Target, an HDIG domain-containing protein from Chitinophagaceae: MLNSRMQLFVQDLLKSLPAAYSYHNVNHTLSVQHQANAIAQQLGITGRDAALIDAAALWHDTGYLITYAGHEEASCGLARKHLPEFGFSQQEITAICSMIMATKLPQAPQNIGGEILADADLAYLGTTSAAATAETLFEELSAIKPGFTRQQWRTQQLDFISHHQYFTIPCQEKFEPLKQVYLAALRKNEG

Starting design, a 64-residue minibinder: MKFLENEEFFVEHARNLYDWLRERGKSPEDAKEYIMDLRQEYYGFTEEEYEYYRKLLDRVASER

This is the structural model for those sequences.
Amino acid sequence: MLNSRMQLFVQDLLKSLPAAYSYHNVNHTLSVQHQANAIAQQLGITGRDAALIDAAALWHDTGYLITYAGHEEASCGLARKHLPEFGFSQQEITAICSMIMATKLPQAPQNIGGEILADADLAYLGTTSAAATAETLFEELSAIKPGFTRQQWRTQQLDFISHHQYFTIPCQEKFEPLKQVYLAALRKNEG
Amino acid sequence: MKFLENEEFFVEHARNLYDWLRERGKSPEDAKEYIMDLRQEYYGFTEEEYEYYRKLLDRVASER
Repeated sequence: MLNSRMQLFVQDLLKSLPAAYSYHNVNHTLSVQHQANAIAQQLGITGRDAALIDAAALWHDTGYLITYAGHEEASCGLARKHLPEFGFSQQEITAICSMIMATKLPQAPQNIGGEILADADLAYLGTTSAAATAETLFEELSAIKPGFTRQQWRTQQLDFISHHQYFTIPCQEKFEPLKQVYLAALRKNEG
Repeated sequence: MKFLENEEFFVEHARNLYDWLRERGKSPEDAKEYIMDLRQEYYGFTEEEYEYYRKLLDRVASER
């Protein structure tokens, strides 16, 4: 079992997030971590490189403890503070932070690890649960931003999803078809 | 980076993190230092901002 102390630490830390964070919570992090590991395996990435991707996924949203906007840089701060005690070198921490920054919109990954994490972070768009999962994000945004409307949310989703692309071949094959179904449904539901 | 604009945001997140640190055995002083160090690293507070938010954190901790 790879670094189970770190896993439990971050899962426990994420429980301190506000209850209003109905999307950015421990379950989202665990789902992203699972997807990132699955993509890495499909691409034949093993050993230490896979461990770096796993850590990046686990830590990628910890910055929500500090800030909502700009959480990706804040997550890197938490990673730099804690990862040495879990056995990561400074060079490895730099690589982990590069992957975390790939989750910032618009996504611009600089390497395969960043591509994997960027894809994992948005895998939900390509599932039968896309609408239900998006609803939890709308609820969270409504709690954070007074006056945020469903029409604003619909506009943001259409803009974001129409410009989104999966970077890795496994995600293009697995998630793109259902993402297109979700996008089509958004376009039909009230202009 | 965005400056923290909302005291309620700071108080809520600081309270939750303070309770988490205390449950893990950190002293009140160590918990407050951890929280302020994270905020300072991200926000880059001026001396005046740091003292303002430090006093706010002291109040949060005293209410626990």

The site spanned three stretches of the target. The first ran from helical Phe9, Asp12, Leu13 and Ser16 into a loop bearing Pro18 and Tyr21. The second comprised helical Tyr64, Leu65 and Ile66 and the loop from Thr67 to Gly70, and the third was a helical face from Glu73 to His82. The binder met this surface with its first two helices.

All structures and binding outcomes here were computed, not measured. Each mutant was made from and compared with the working design, the top-ranked sequence at that point.

## Mutant 1: position 39

p.Arg39Phe in the binder was expected to raise affinity for the target greatly. Arg39, in helix 2, had rested against target Ile66 and hydrogen-bonded to the backbone of Leu65. Phenylalanine gave up the bond but kept the Ile66 contact. A nonpolar ring probably suited that aliphatic neighbor better than a charged group, which is costly to withdraw from water. This mutant became the working design.

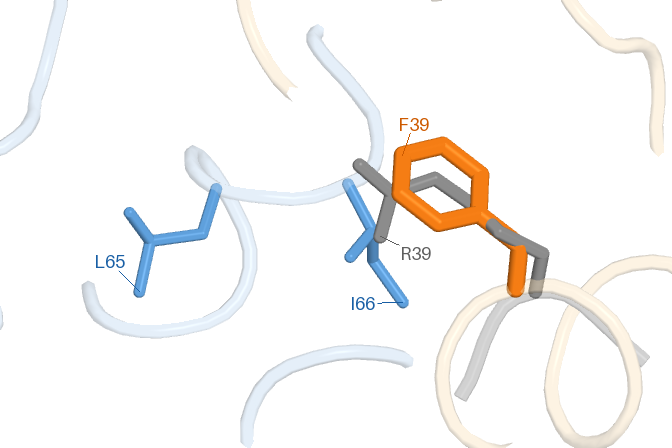
p.Arg39Phe beside target Leu65 and Ile66, with the old side chain in gray, the new one in orange and target residues in blue. Only one of the repeated predictions is pictured each time, with dashes for its possible hydrogen bonds; the text counts only contacts that most of the models share.

## Mutant 2: positions 20, 38 and 42

Together, p.Trp20Phe, p.Leu38Ile and p.Tyr42Phe boosted predicted affinity. In helix 1, Phe20 stayed against target Asp12 and Leu13 but lost tryptophan's hydrogen bond to Asp12 and its contact with Phe9. In helix 2, Ile38 retained target Ile66, Leu78 and Lys81, while Phe42 kept its packing but lost a bond to the Gly70 backbone. Binder Phe9 also gained target Tyr68. The lost bonds appeared dispensable, although no single mutation could be credited. All three were carried forward.

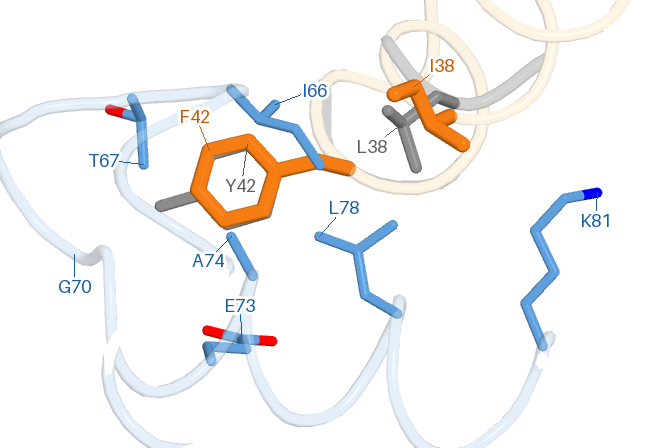
p.Tyr42Phe and p.Leu38Ile with target Ile66, Thr67, Glu73, Ala74, Leu78 and Lys81.

## Mutant 3: positions 13, 43 and 60

The combination of p.His13Thr, p.Tyr43Leu and p.Val60Ile was predicted to be roughly neutral for binding. Binder His13 had touched target Pro18 and Leu65 and hydrogen-bonded to Tyr21 and the Tyr64 backbone; threonine kept only Leu65. Leu43 lacked tyrosine's bonds to Thr67 and the Ile66 backbone, and position 60, in helix 3, made no lasting contact. The binder shifted, moving its Phe9 from target Ile66, Thr67 and Tyr68 to Pro18, Ala20 and Ile144, which may have offset the losses. The working design was unchanged.

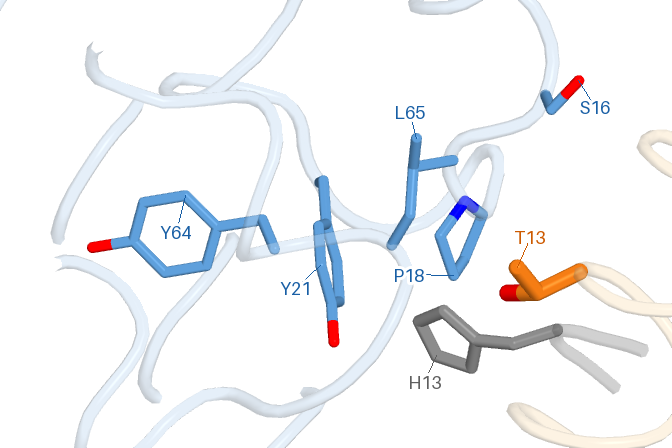
p.His13Thr with target Pro18, Tyr21, Tyr64 and Leu65.

## Mutant 4: positions 38, 41 and 42

The model suggested that p.Ile38Val, p.Glu41Asp and p.Phe42Tyr left affinity higher than before. Valine reached the same target residues as isoleucine, and position 41 stayed peripheral, brushing Gly77 instead of Arg80. Tyr42 added contact with target Gly70 and a hydrogen bond to the Ala69 backbone. Elsewhere, binder Phe20 picked up target Phe9, while binder Phe9 released Tyr68. The source of the gain was unresolved, and all three mutations entered the working design.

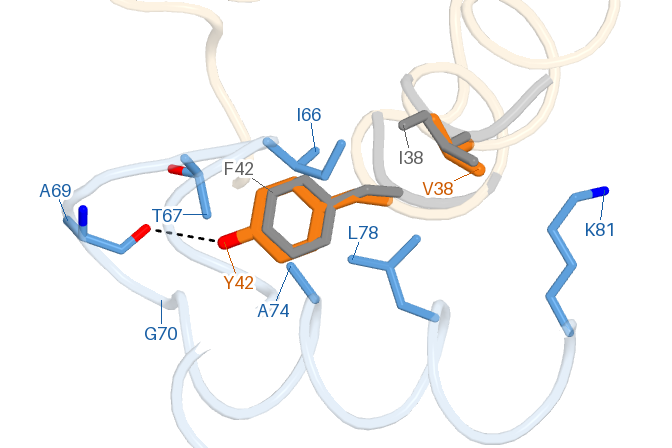
p.Phe42Tyr and p.Ile38Val with target Ile66, Ala69, Gly70, Leu78 and Lys81.

## Mutant 5: position 17

Predicted binding after p.Leu17Glu was far worse than that of the working design. Leu17, in binder helix 1, had lain against target Leu65, and with glutamate the binder could not be placed reliably. A carboxylate was presumably a poor substitute in this contact between two leucines, where burial would strip it of water. Leucine was retained.

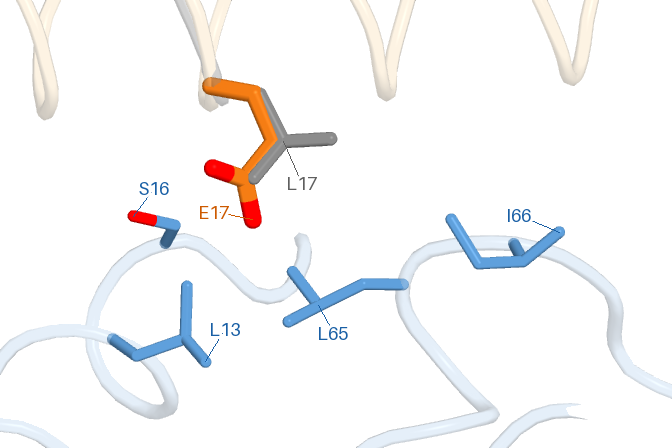
p.Leu17Glu, overlaid on the earlier design's pose, with target Leu13, Ser16, Leu65 and Ile66.

## Mutant 6: positions 24, 34 and 41

p.Arg24Tyr, p.Tyr34Thr and p.Asp41Ser in the binder were expected to lower affinity sharply. Tyr24 touched target Phe9 as arginine had, and Ser41 gave up only a glancing contact with Gly77. The clearest loss was in helix 2, where Tyr34 had lain against target Lys81 and His82 and hydrogen-bonded to the latter. The shorter threonine merely grazed Lys81. That lost reach was a plausible but unproven cause, and the set was dropped.

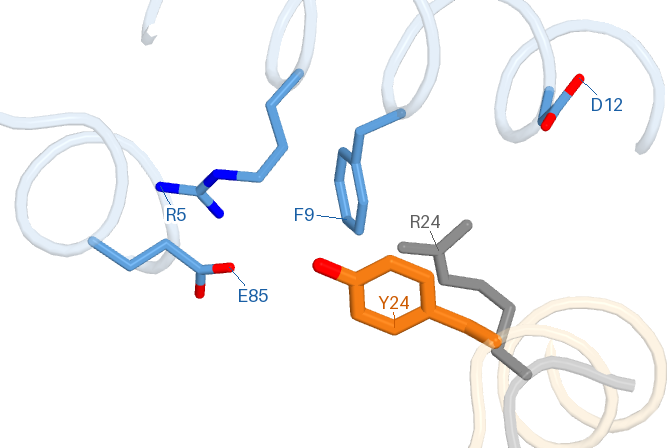
p.Arg24Tyr with target Arg5, Phe9, Asp12 and Glu85.

## Mutant 7: position 16

The p.Asn16Thr mutation severely compromised predicted affinity. Binder Asn16 had sat against target Ser16 and hydrogen-bonded to its backbone, where the target helix gave way to a loop. Threonine only skimmed Ser16 and Leu65. Although polar, it is shorter and branches close to the main chain, so it probably could not reproduce the geometry of the amide. Asparagine stayed.

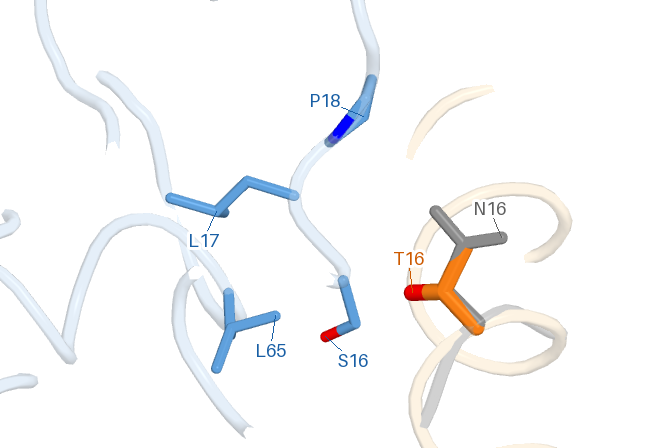
p.Asn16Thr with target Ser16, Leu17, Pro18 and Leu65.

## Mutant 8: positions 13, 20 and 43

The combined p.His13Ala, p.Phe20Trp and p.Tyr43Phe changes hurt predicted binding badly. Ala13 lost histidine's hydrogen bonds and scarcely reached target Leu65. Phe43, lacking the hydroxyl, made no bonds to target Ile66 or Thr67 and hardly met either. New bonds from binder Trp20 to Asp12 and from Tyr42 to the Gly70 backbone did not compensate. Mutant 3 had tolerated similar losses at 13 and 43, perhaps because it settled differently. None of these mutations was kept.

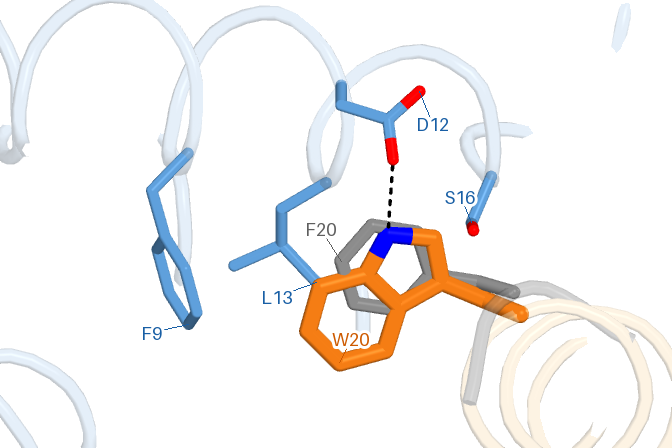
p.Phe20Trp with target Phe9, Asp12, Leu13 and Ser16.

## Mutant 9: positions 2, 39 and 43

The model suggested that p.Lys2Ser, p.Phe39Val and p.Tyr43Ser left affinity far lower than before. Lys2, in a binder loop, had formed a salt bridge with target Glu73, while Phe39 and Tyr43 had both contacted Ile66. With all three shortened, no dependable binding arrangement emerged. Removing two rings from around Ile66 offered a likely explanation, though the lost charge could also have contributed. The mutant was set aside.

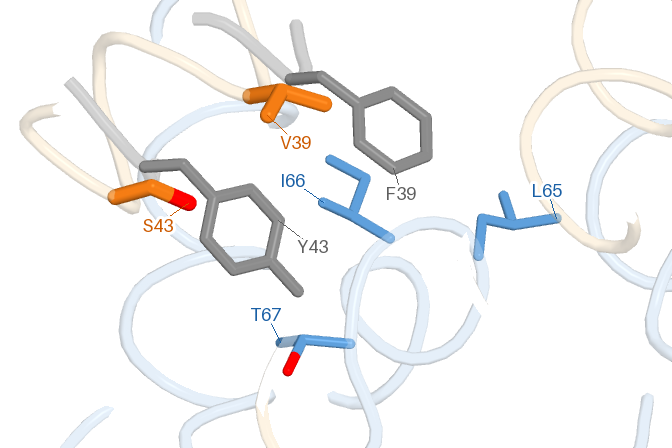
p.Tyr43Ser and p.Phe39Val with target Leu65, Ile66 and Thr67.

## Mutant 10: positions 38, 39 and 42

Modelled binding after p.Val38Leu, p.Phe39Arg and p.Tyr42Phe fell well below that of the working design. Leu38 and Phe42 preserved their packing, although Phe42 lost the bond to target Ala69. Arg39 recovered its bond to the Leu65 backbone, but binder Leu17 came away from Leu65, and Tyr43 no longer nestled against Ile66. Given mutant 1, arginine was the leading suspect, apparently unsettling the nonpolar contacts around it. The working design stood.

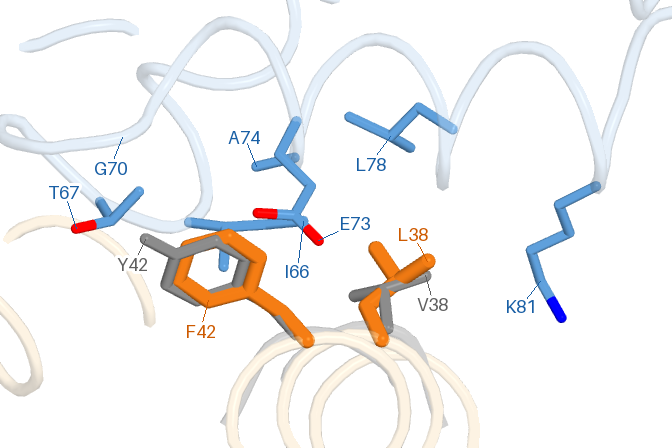
p.Tyr42Phe and p.Val38Leu with target Ile66, Thr67, Glu73, Ala74, Leu78 and Lys81.

## Mutant 11: positions 2, 13 and 39

p.Lys2Asn, p.His13Pro and p.Phe39Val were together expected to reduce affinity greatly. Asn2 lost the salt bridge to target Glu73, Pro13 kept only Pro18, and Val39 made scant contact with Ile66. Binder Phe9 traded Ile66 and Thr67 for Ile144, and Leu17 left target Leu65. Proline, which cannot donate a backbone hydrogen bond, may also have distorted helix 1. The damage could not be apportioned, and the mutant was discarded.

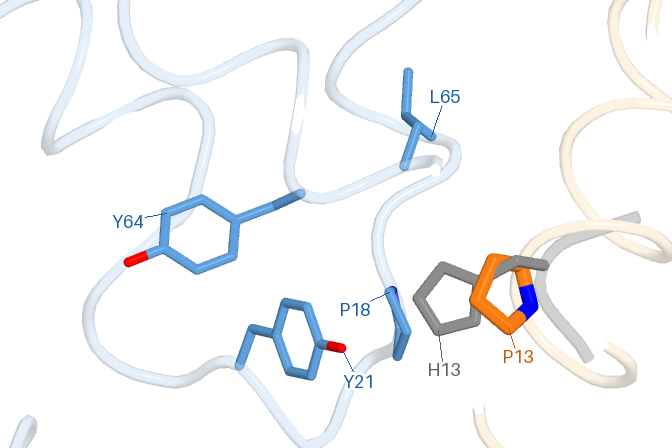
p.His13Pro with target Pro18, Tyr21, Tyr64 and Leu65.

## Mutant 12: position 42

On its own, p.Tyr42Phe largely spared predicted affinity. The ring still met target Ile66, Thr67, Gly70, Glu73 and Ala74, and only the bond to the Ala69 backbone disappeared. The hydroxyl therefore seemed to add little, making this position an unlikely sole cause of the outcomes of mutants 4 and 10. The working design kept tyrosine.

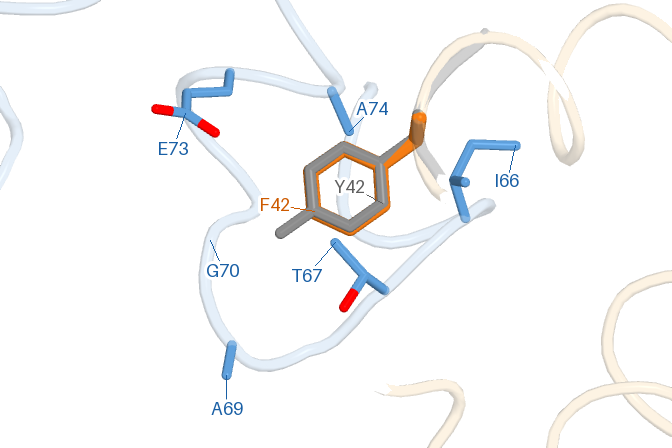
p.Tyr42Phe with target Ile66, Thr67, Ala69, Gly70, Glu73 and Ala74.

## Mutant 13: position 9

The p.Phe9Val change was predicted to hurt binding severely. Binder Phe9 had extended from helix 1 to target Ile66 and Thr67, whereas valine made no sustained contact. Binder Leu17 also parted from target Leu65, and Arg24 from target Phe9. Hydrophobicity alone appeared insufficient: the ring's reach probably helped seat the whole helix. Phenylalanine was retained.

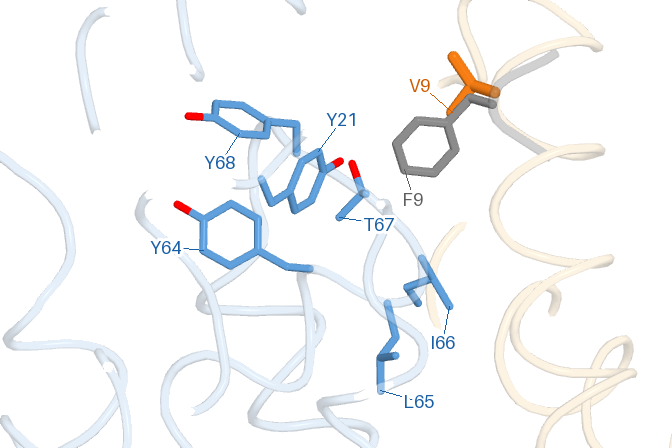
p.Phe9Val with target Leu65, Ile66, Thr67 and Tyr68.

## Mutant 14: position 20

The model suggested that p.Phe20Gly left affinity about where it was. Binder Phe20 had covered target Phe9, Asp12 and Leu13; glycine only brushed Ser16. Binder Leu17 and the Asn16 backbone made new contacts with Ser16, while His13 lost its Tyr64 bond, Val38 lost Ile66 and Tyr42 lost Gly70. Despite its size, the ring seemed dispensable, perhaps because the interface readjusted. With no gain, glycine was not adopted.

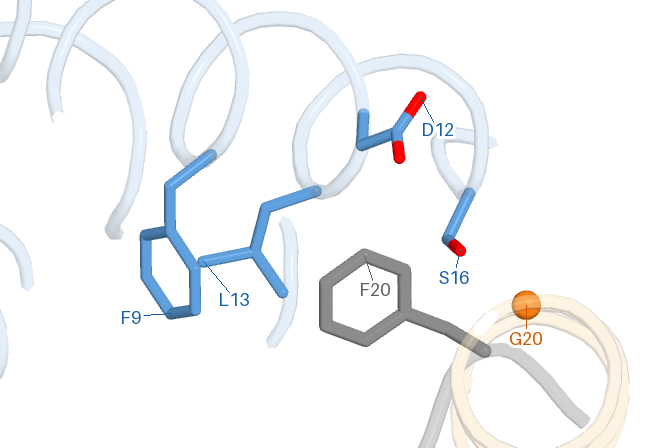
p.Phe20Gly with target Phe9, Asp12, Leu13 and Ser16.

## Mutant 15: position 38

Predicted binding after p.Val38Arg was on par with that of the working design. Arginine kept target Leu78 and Lys81, lost Ile66 and brought its positive charge near that of Lys81. The contacts did not explain this tolerance, though its aliphatic stem may have supplied packing while the tip stayed in water. Valine remained.

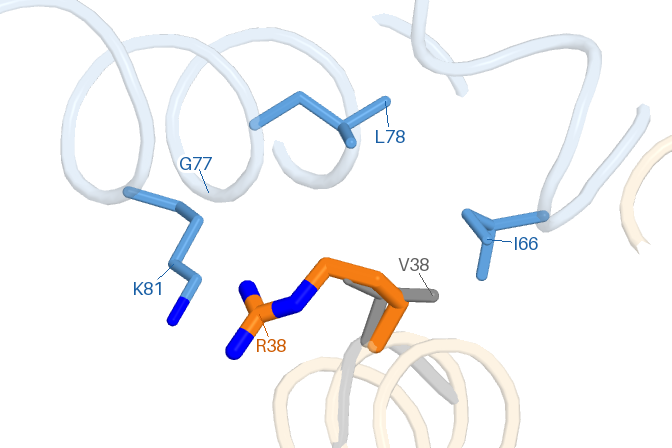
p.Val38Arg with target Ile66, Gly77, Leu78 and Lys81.

## Mutant 16: positions 9, 39 and 42

p.Phe9Gln, p.Phe39Arg and p.Tyr42His in the binder were expected to lower affinity steeply. Gln9 abandoned target Ile66 and Thr67 for faint contact with Tyr68 and Ile144. Arg39 bonded to the Ile66 backbone, while His42 lost Gly70, Glu73 and the Ala69 bond. Binder His13, Leu17 and Tyr43 also shed contacts. Polar replacements for the rings around Ile66 seemed unsuitable, consistent with mutants 1 and 13, although histidine's share was unknown. The set was dropped.

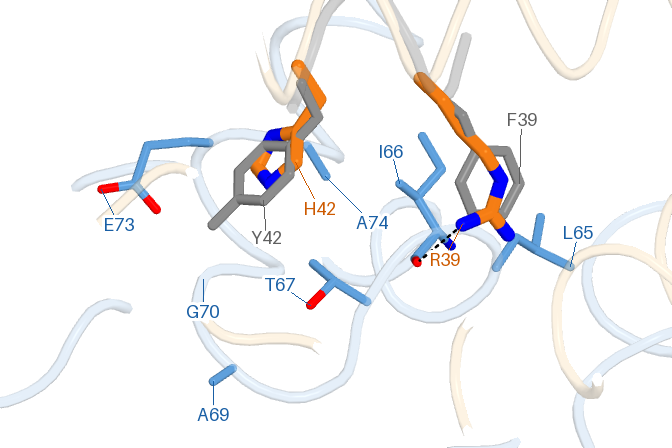
p.Tyr42His and p.Phe39Arg with target Ile66, Thr67, Ala69, Gly70, Glu73 and Ala74.

## Mutant 17: position 5

The p.Glu5Pro mutation boosted predicted affinity. Neither residue held a persistent contact with the target, so the contacts did not account for the gain. Proline may have stiffened the binder loop preceding helix 1, or the removal of a negative charge may have helped. The mutation joined the working design.

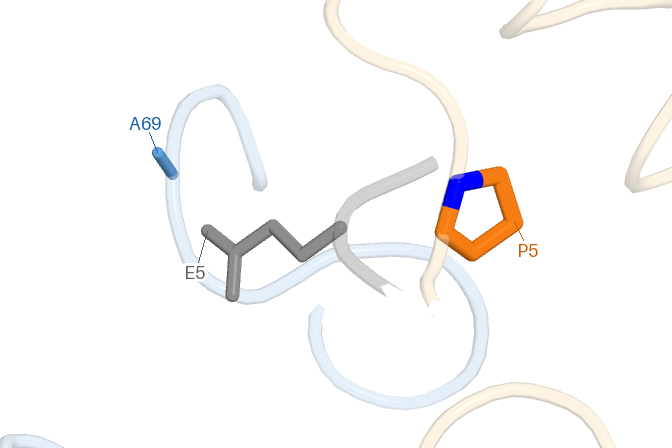
p.Glu5Pro with target Ala69.

## What the predictions favored

Mutant 17 was the best design overall, with a confidently modelled interface and far better predicted binding than the start. It carried p.Glu5Pro, p.Trp20Phe, p.Leu38Val, p.Arg39Phe and p.Glu41Asp.

Final design: MKFLPNEEFFVEHARNLYDFLRERGKSPEDAKEYIMDVFQDYYGFTEEEYEYYRKLLDRVASER

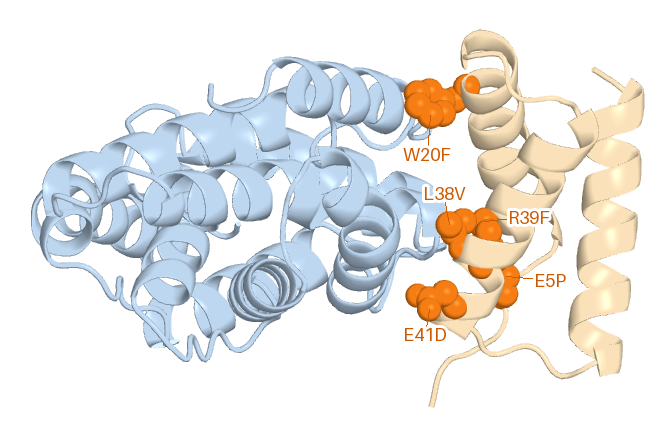
The final complex, with the target in pale blue, the binder in pale orange and side chains that differ from the start as orange spheres.

The predictions favored nonpolar cover over target Leu65 and Ile66, supplied by phenylalanines at binder positions 9 and 39 and leucine at 17. They also favored asparagine at 16, bonded to the Ser16 backbone, and proline at 5. Position 42 accepted tyrosine or phenylalanine. Binder Lys2, His13, Tyr34 and Tyr43 made polar contacts worth preserving, but were changed only in groups, and 13 and 43 proved replaceable in a shifted pose. Positions 20 and 38 were permissive.

The changes to avoid, by these predictions, were charge at 17 or 39, a small side chain at 9, threonine at 16, and trading nonpolar packing around Ile66 for an extra hydrogen bond.